The target is the 4-vinyl reductase 4VR domain-containing protein from a Betaproteobacteria bacterium.

Target sequence: MLVYRLMQYTMLDVLSKAHGEEVANEYFRQAGFLAGAEFARNVLDLKADFDTFVANLQTALKNLKIGILRMEAFNGDTGDIVLTVGQDLDCSGLPVTNETVCNYDEGFIAGILEAYTGKKYKVREVDCWANGDRVCRFQGNVVH

Starting minibinder sequence: SNIVYLIYAFNHNPPSEELKDLVIKELSKIPGWYETILENFRKYLPDDDPEFQKHLKIMEKYR

Backbone model:
């Protein structure tokens, strides 16, 4: 557990020192995107209606112990979305994660949304808080 | 880039020893990699930690 997290943090730190923080963050978003898109294609029904898709996504993430997803808002006109992920262990437990946005999860969500909608999303973590366990809010905007 | 794919693979599955080797090999191409990894591990692990020693062995191979 600890050594695994140290390696994840260390990859980010080496890349940040060499290429700058924004480039390193983008590498992690791209890796997350690959994982999210692959997950959606292999695990989810991409032909389901939106409400069914969200319910299946919530169930799949919970059953795989990836996290607890809740949909907070969806704008039917723009496609823009606000959601939360709780109990996400990938972004917890290391010094960097105390104040660091989890760029891998931003990519992961974007990959799932693009696989389902066919539209590109810019996903950014906008807030985090603790309610027993840590919960983070993500805003996803369709890229035109 | 190879590093994006390695980040994906590292997070997708529990890391094998081959994957750890490939990650360190790719990181070794970046100036300052050895000192950065050493500093980060030393913050949390004693030098005689068995897993830390395994990583050091791989790091020395690419130094």
């Amino acid at each position: 557990m600890l050594v695994y997290r140290l390696m994840q943090y260390t990859m980010l730190d080496v890349l940040s020192k060499a290429h700058g923080e924004e480039v390193a963050n983008e590498y992690f978003r791209q890796a997350g995107f690959l994982a999210g898109a692959e997950f959606a294609r292999n695990v989810l029904d991409l032909k389901a209606d939106f409400d069914t898709f969200v319910a299946n996504l919530q169930t799949a993430l919970k059953n795989l112990k990836i996290g607890i997803l809740r949909m907070e808002a969806f704008n039917g006109d723009t496609g823009d979305i606000v959601l939360t992920v709780g109990q996400d262990l990938d972004c917890s437990g290391l010094p960097v994660t105390n104040e660091t946005v989890c760029n891998y999860d931003e990519g992961f969500i974007a990959g799932i949304l693009e696989a389902y909608t066919g539209k590109k999303y810019k996903v950014r973590e906008v807030d985090c808080w603790a309610n027993g366990d840590r919960v983070c809010r993500f805003q996803g905007n369709v890229v035109h | 880039s190879n590093i994006v794919y390695l980040i994906y693979a590292f997070n997708h599955n529990p890391p094998s020893e081959e994957l750890k080797d490939l990650v360190i090999k790719e990181l070794s191409k970046i100036p300052g990699w050895y000192e950065t990894i050493l500093e980060n591990f030393r913050k949390y692990l004693p030098d005689d930690d068995p897993e830390f020693q395994k990583h050091l062995k791989i790091m020395e191979k690419y130094r």

All structures and binding outcomes here are predictions drawn from a modelled interface, not measurements.

The first design makes the swaps N11M and N40Y, and the predicted change in binding is an increase. In binder helix 1, Met11 gives up the asparagine's hydrogen bond to target Gln8, but lies against Gln8 and Tyr104 and bonds through the backbone to Tyr4. In helix 3, Tyr40 trades hydrogen bonds to target Thr10 and Asp13 for packing across Leu6, Tyr9 and Thr10. Burying more nonpolar surface may explain the gain, though neither swap can be credited alone. This design becomes the baseline, on which further swaps are made.

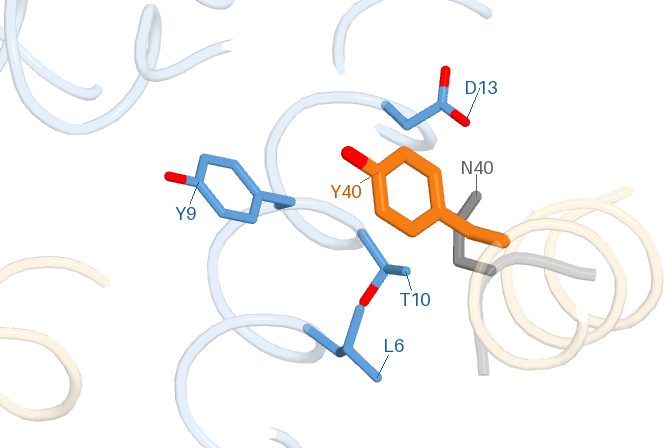
The N40Y swap beside target Leu6, Tyr9, Thr10 and Asp13, with the old side chain in gray, the new one in orange and target residues in blue. These views use one predicted model apiece and draw its polar contacts as dashes; some don't hold up in repeat predictions, and the text doesn't count them.

The K20D variant is predicted to lose affinity for the target. Lys20, in binder helix 2, rests on target Met7, which the shorter aspartate hardly reaches. The hydrocarbon stem of lysine is probably a better neighbour for methionine than a carboxylate is. The baseline is unchanged.

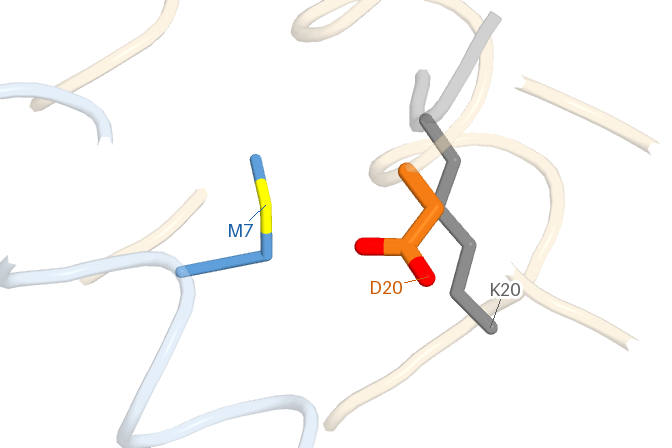
The K20D swap beside target Met7.

Together, I3L, M11L and N13Q are computed to be strongly unfavorable for binding. In binder helix 1, Leu3 keeps target Tyr27 but lets go of Leu15, while Leu11 reaches target Phe28 and loses the backbone hydrogen bond to Tyr4. In the following loop, Gln13 also loses a backbone bond to Tyr4, and binder Tyr8 no longer bonds to target Glu38. Chemically mild swaps thus appear to loosen the helix at several points, and none is kept.

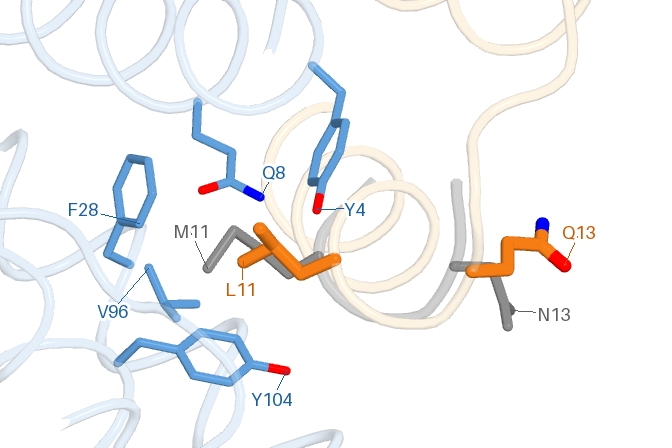
The M11L and N13Q swaps among target Tyr4, Gln8, Phe28, Val96 and Tyr104.

For I7L, T36R and F41Q, the predicted change in binding is a large decrease. In the baseline, Ile7 of helix 1 fits against target Tyr27, Phe28 and Ala31. In helix 3, Thr36 meets target Asp13, Val14 and Lys17, and Phe41 covers Val3, Leu6 and Thr10. The variant cannot be placed reliably on the target, so its contacts are unknown. Putting a polar amide on a largely nonpolar patch is one plausible cause, as are altered branching at position 7 and a positive charge near target Lys17.

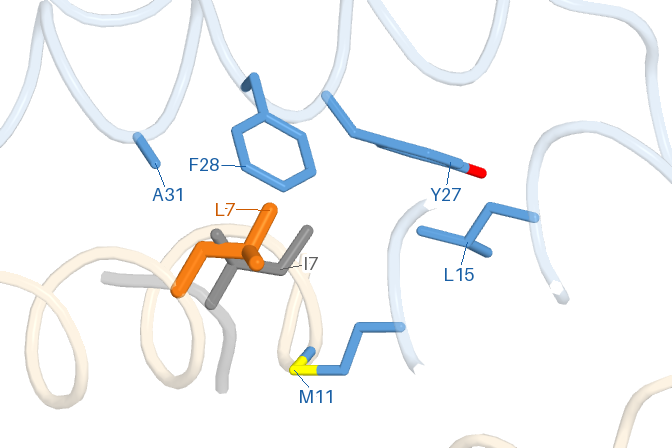
The I7L swap with target Met11, Leu15, Tyr27, Phe28 and Ala31.

The variant carrying Y8L, F10N and F52I is expected to bind more weakly than the baseline. In helix 1, Leu8 retains target Ala35 and finds Tyr104, but loses Ala31, Leu34 and the hydrogen bond to Glu38. Binder Phe10 spans target Tyr4, Met7, Gln8 and Met11, whereas Asn10 manages only Met11 and a backbone bond to Gln8. Ile52 in helix 4 newly touches target Leu6, which seems too little to repay the loss of the aromatic rings in helix 1.

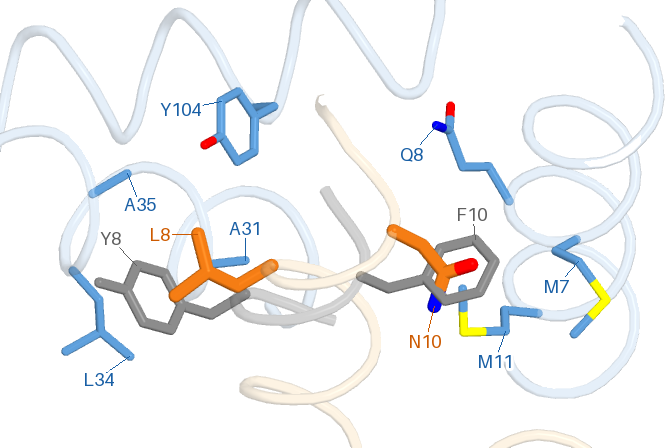
The Y8L and F10N swaps with target Met7, Gln8, Met11, Ala31, Leu34, Ala35 and Tyr104.

The lone swap Y44G is modelled as strongly unfavorable for binding. Tyr44, in binder helix 3, leans on target Leu6 and Val96, and with glycine there no dependable binding arrangement emerges. Here the effect belongs to one position. Glycine removes the ring that covers these nonpolar residues and also tends to destabilize helices, so both packing and local structure may suffer. Tyr44 stays.

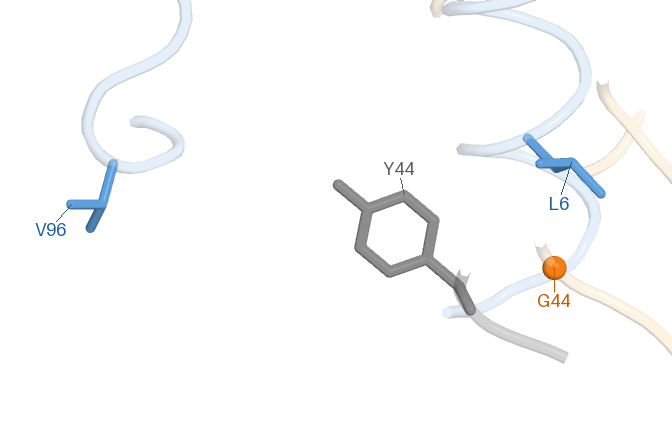
The Y44G swap beside target Leu6 and Val96.

With N13Y, P15S and H55K, predicted binding falls sharply. In the baseline, the loop after helix 1 holds target Tyr4 through a backbone hydrogen bond from Asn13 and packing from Pro15, while His55 in helix 4 touches target Met7. The variant's position on the target is too uncertain to yield new contacts. Serine may relax a loop that proline keeps rigid, and lysine may suit Met7 poorly, but the effects cannot be separated.

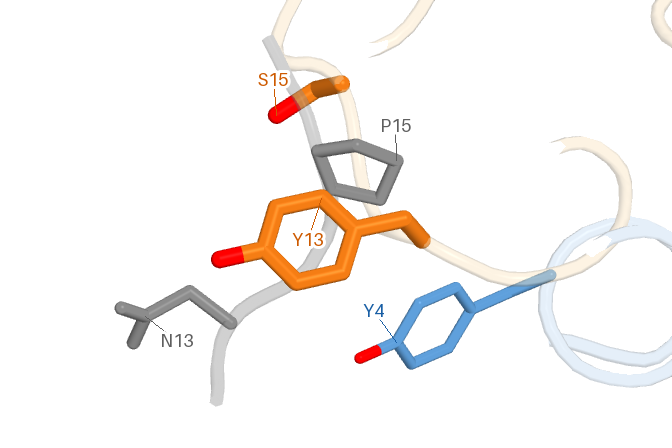
The N13Y and P15S swaps near target Tyr4, with the variant laid onto the baseline's pose.

The V4A, V23A and E51G variant is predicted to lose much of the baseline's affinity. Each swap shortens a contacting side chain: Val4 in helix 1 meets target Tyr27, Gln30 and Ala31, Val23 in helix 2 meets target Met11, and Glu51 in helix 4 meets target Val3. No trustworthy complex is obtained. Trimming several helices at once probably leaves too little complementary surface, and the swaps are dropped.

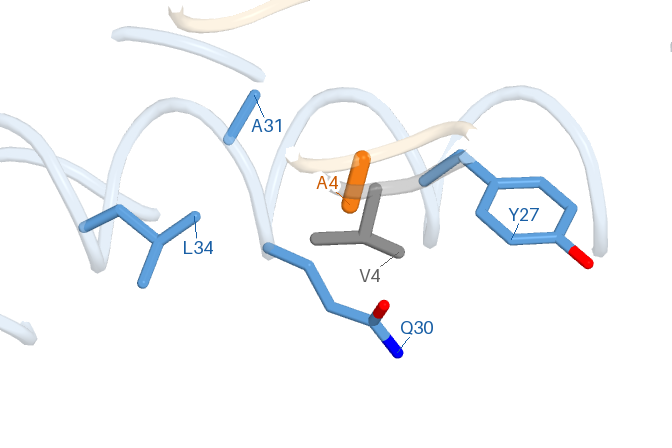
The V4A swap with target Tyr27, Gln30, Ala31 and Leu34.

On its own, F52Y is computed to be unfavorable for binding. Phe52, in binder helix 4, makes no lasting contact with the target, and Tyr52 only grazes target Val3. Binder Tyr40 gains a hydrogen bond to target Asp13, so the contacts do not explain the decline. The baseline keeps phenylalanine.

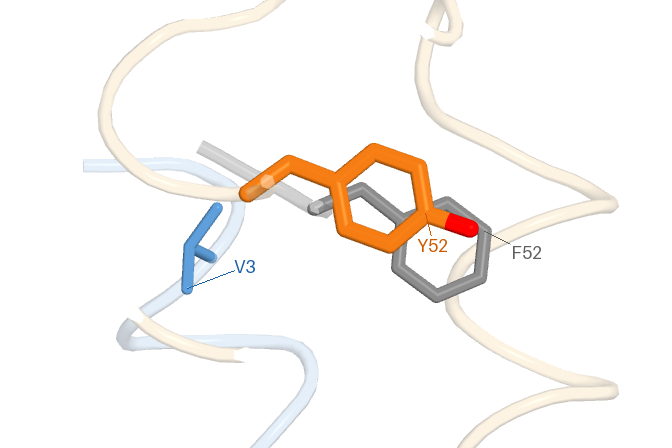
The F52Y swap beside target Val3.

For I3L with P15Y, the predicted change in binding is a decrease. This time Leu3 preserves the isoleucine's contacts with target Leu15 and Tyr27. In the loop, Tyr15 leaves target Tyr4 and merely brushes Met1. Binder Pro14 takes up contact with Tyr4, but Phe10 loses its backbone bond to that residue and its packing against target Gln8. The pattern suggests a disturbed loop, although neither swap is tested alone.

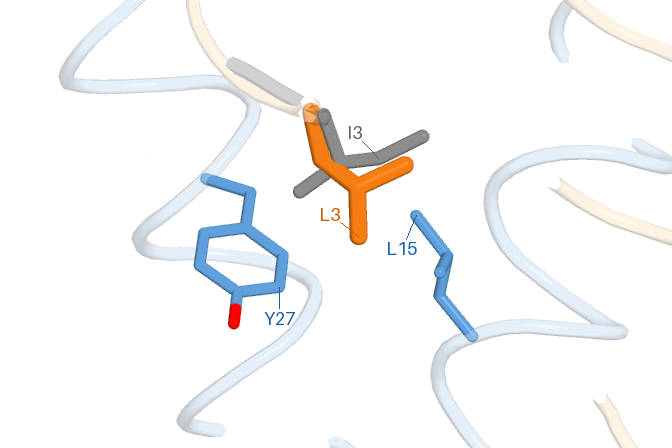
The I3L swap beside target Leu15 and Tyr27.

The H12N variant is predicted to gain affinity for the target. His12, at the end of binder helix 1, sits against target Ala35, whereas the smaller Asn12 only skims Ala35 and Tyr104. These lighter contacts do not account for the gain, though a compact amide may be easier to accommodate here than a ring. H12N joins N11M and N40Y in the new baseline.

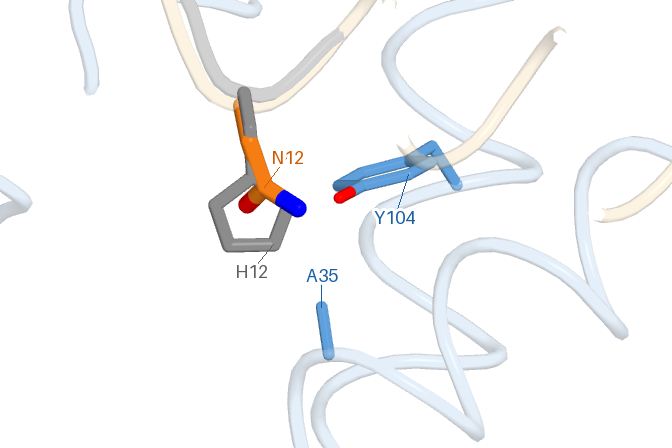
The H12N swap beside target Ala35 and Tyr104.

The combination of N13Y, I37S and L45F is modelled as unfavorable for binding. Tyr13 stays as marginal to target Tyr4 as the asparagine it replaces, and Phe45, in the loop after helix 3, adds target Val3 to Leu2 and Leu6. Within helix 3, however, Ile37 covers target Thr10 and Val14, while Ser37 scarcely reaches Val14. The lost nonpolar packing may outweigh the additions, including a salt bridge from binder Glu39 to target Lys17. The baseline stands.

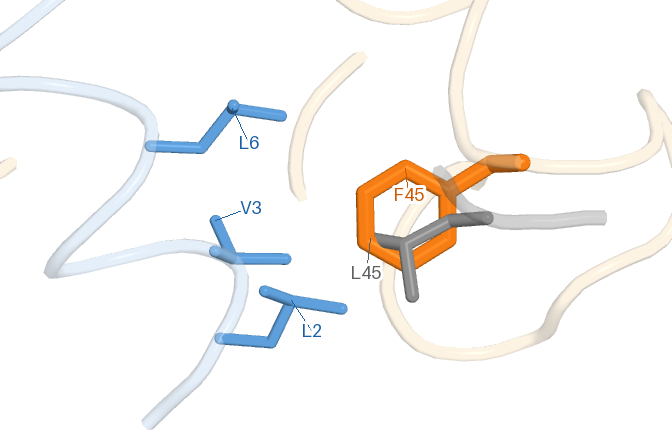
The L45F swap with target Leu2, Val3 and Leu6.

With F10Y, L27I and W33Y, the predicted change in binding is a large decrease. Tyr10 keeps the phenylalanine's packing partners but loses the backbone bond to target Tyr4. Ile27 in helix 2 holds target Met11 and Val14 but not Leu15, and Tyr33 in helix 3 still touches Val14. These differences look modest for so large a drop. A hydroxyl buried near the target's methionines, or altered packing between the binder's helices, could contribute.

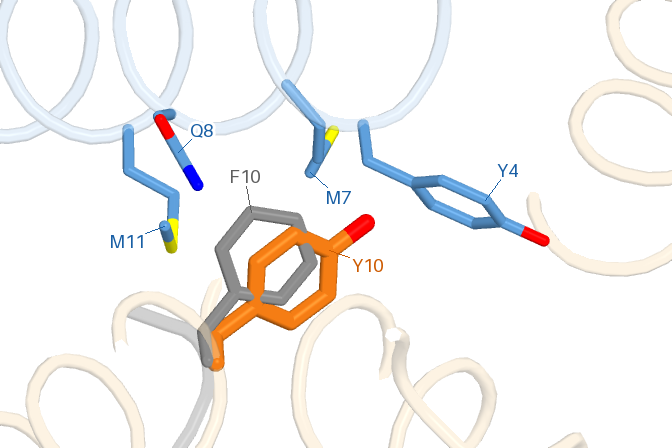
The F10Y swap among target Tyr4, Met7, Gln8 and Met11.

The M11F, K20D and Y40N variant is expected to bind more tightly than the baseline. Binder Phe11 loses the backbone bond to target Tyr4 but adds Phe28 to Gln8 and Tyr104, placing its ring among aromatic neighbours. Asn40, the starting residue, gives up target Leu6 and restores the hydrogen bonds to Thr10 and Asp13. Asp20 again hardly reaches target Met7. Since K20D alone lowers predicted binding, the gain probably comes from position 11, position 40 or both. All three swaps pass into the baseline.

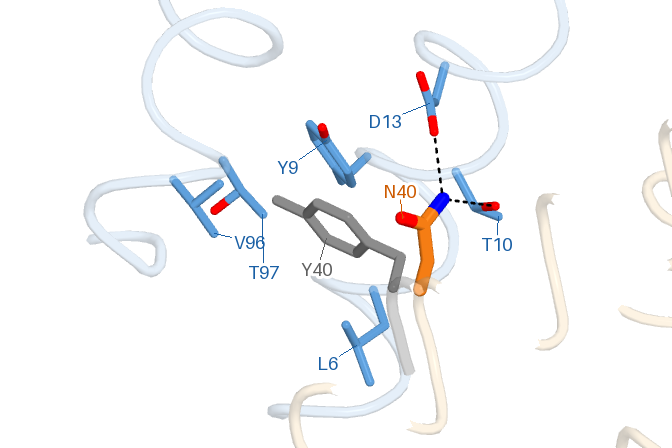
The Y40N swap with target Leu6, Tyr9, Thr10, Asp13, Val96 and Thr97.

Paired, F11L and V23P are computed to be strongly unfavorable for binding. Leu11 touches the same target residues as Phe11, though without an aromatic face. Pro23 keeps target Met7 but loses target Met11, as does binder Ile7. Proline lacks the backbone hydrogen needed for helical bonding and may distort helix 2, but the leucine could share the blame. Neither swap is retained.

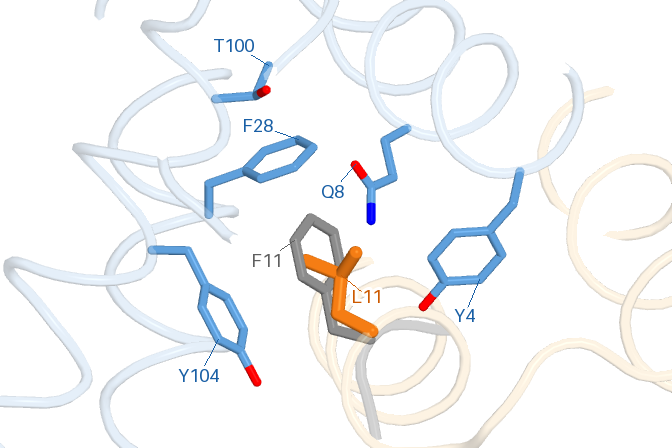
The F11L swap among target Tyr4, Gln8, Phe28, Thr100 and Tyr104.

For I30W with T36N, predicted binding drops steeply. In the loop after helix 2, Trp30 extends from target Val14 to Leu15, Ala18 and His19. Asn36 keeps the threonine's contacts with target Asp13 and Val14 and adds a hydrogen bond to Asp13, while binder Leu6 loses target Met11. The contacts offer no clear explanation, although the bulky indole may strain the fit. The baseline is left as it is.

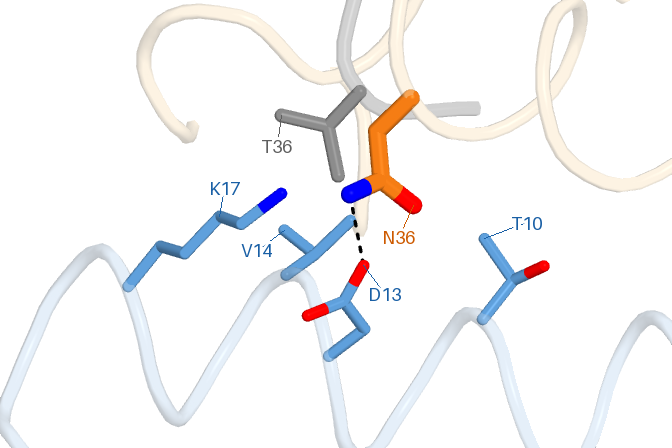
The T36N swap with target Thr10, Asp13, Val14 and Lys17.

The best design overall is the one produced by M11F, K20D and Y40N. Its net differences from the start are N11F, H12N and K20D, and it is predicted to bind far better, through a confidently modelled interface in which binder Asn12 now hydrogen-bonds to target Tyr104.

Final sequence: SNIVYLIYAFFNNPPSEELDDLVIKELSKIPGWYETILENFRKYLPDDDPEFQKHLKIMEKYR

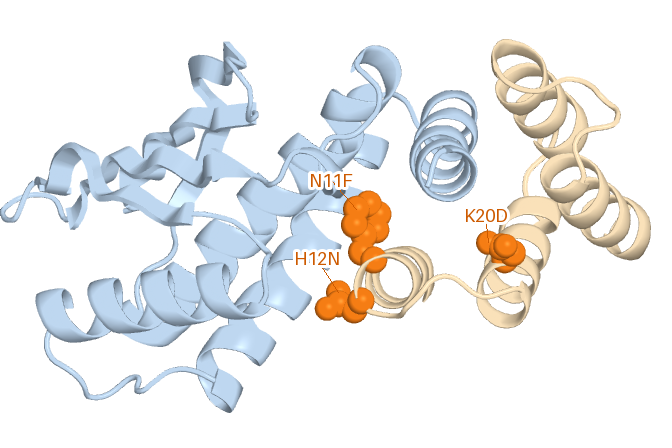
The whole final complex, with the target in pale blue, the binder in pale orange and the side chains that differ from the start as orange spheres.

The predictions favor a binder that covers this target's nonpolar helical surface with closely fitted side chains, supported by well-placed hydrogen bonds. In helix 1, that means branched aliphatic residues at positions 3, 4 and 7 around target Tyr27, a tyrosine at 8 that can bond to Glu38, and phenylalanine at 10 over Tyr4, Met7 and Met11. The best combination also has an aromatic ring at 11 near target Phe28 and Tyr104, followed by a small amide at 12. Binder Pro15 covers target Tyr4, while aliphatic residues at 23, 27 and 37 line the target helix from Met7 to Val14. Binder Asn40 supplies polar partners for target Thr10 and Asp13, and the rings of Phe41 and Tyr44 cover the patch around target Leu6.

The firmest preferences come from single swaps: asparagine over histidine at 12, tyrosine over glycine at 44, phenylalanine over tyrosine at 52, and lysine over aspartate at 20, even though the best design carries Asp20. Less directly, the predictions argue against shrinking nonpolar contact residues or making them polar, replacing Pro15, and putting glycine or proline into the helices. They also discourage adding bulk merely to touch more of the target, since designs with tryptophan at 30 or phenylalanine at 45 reach further and are still predicted to bind less well.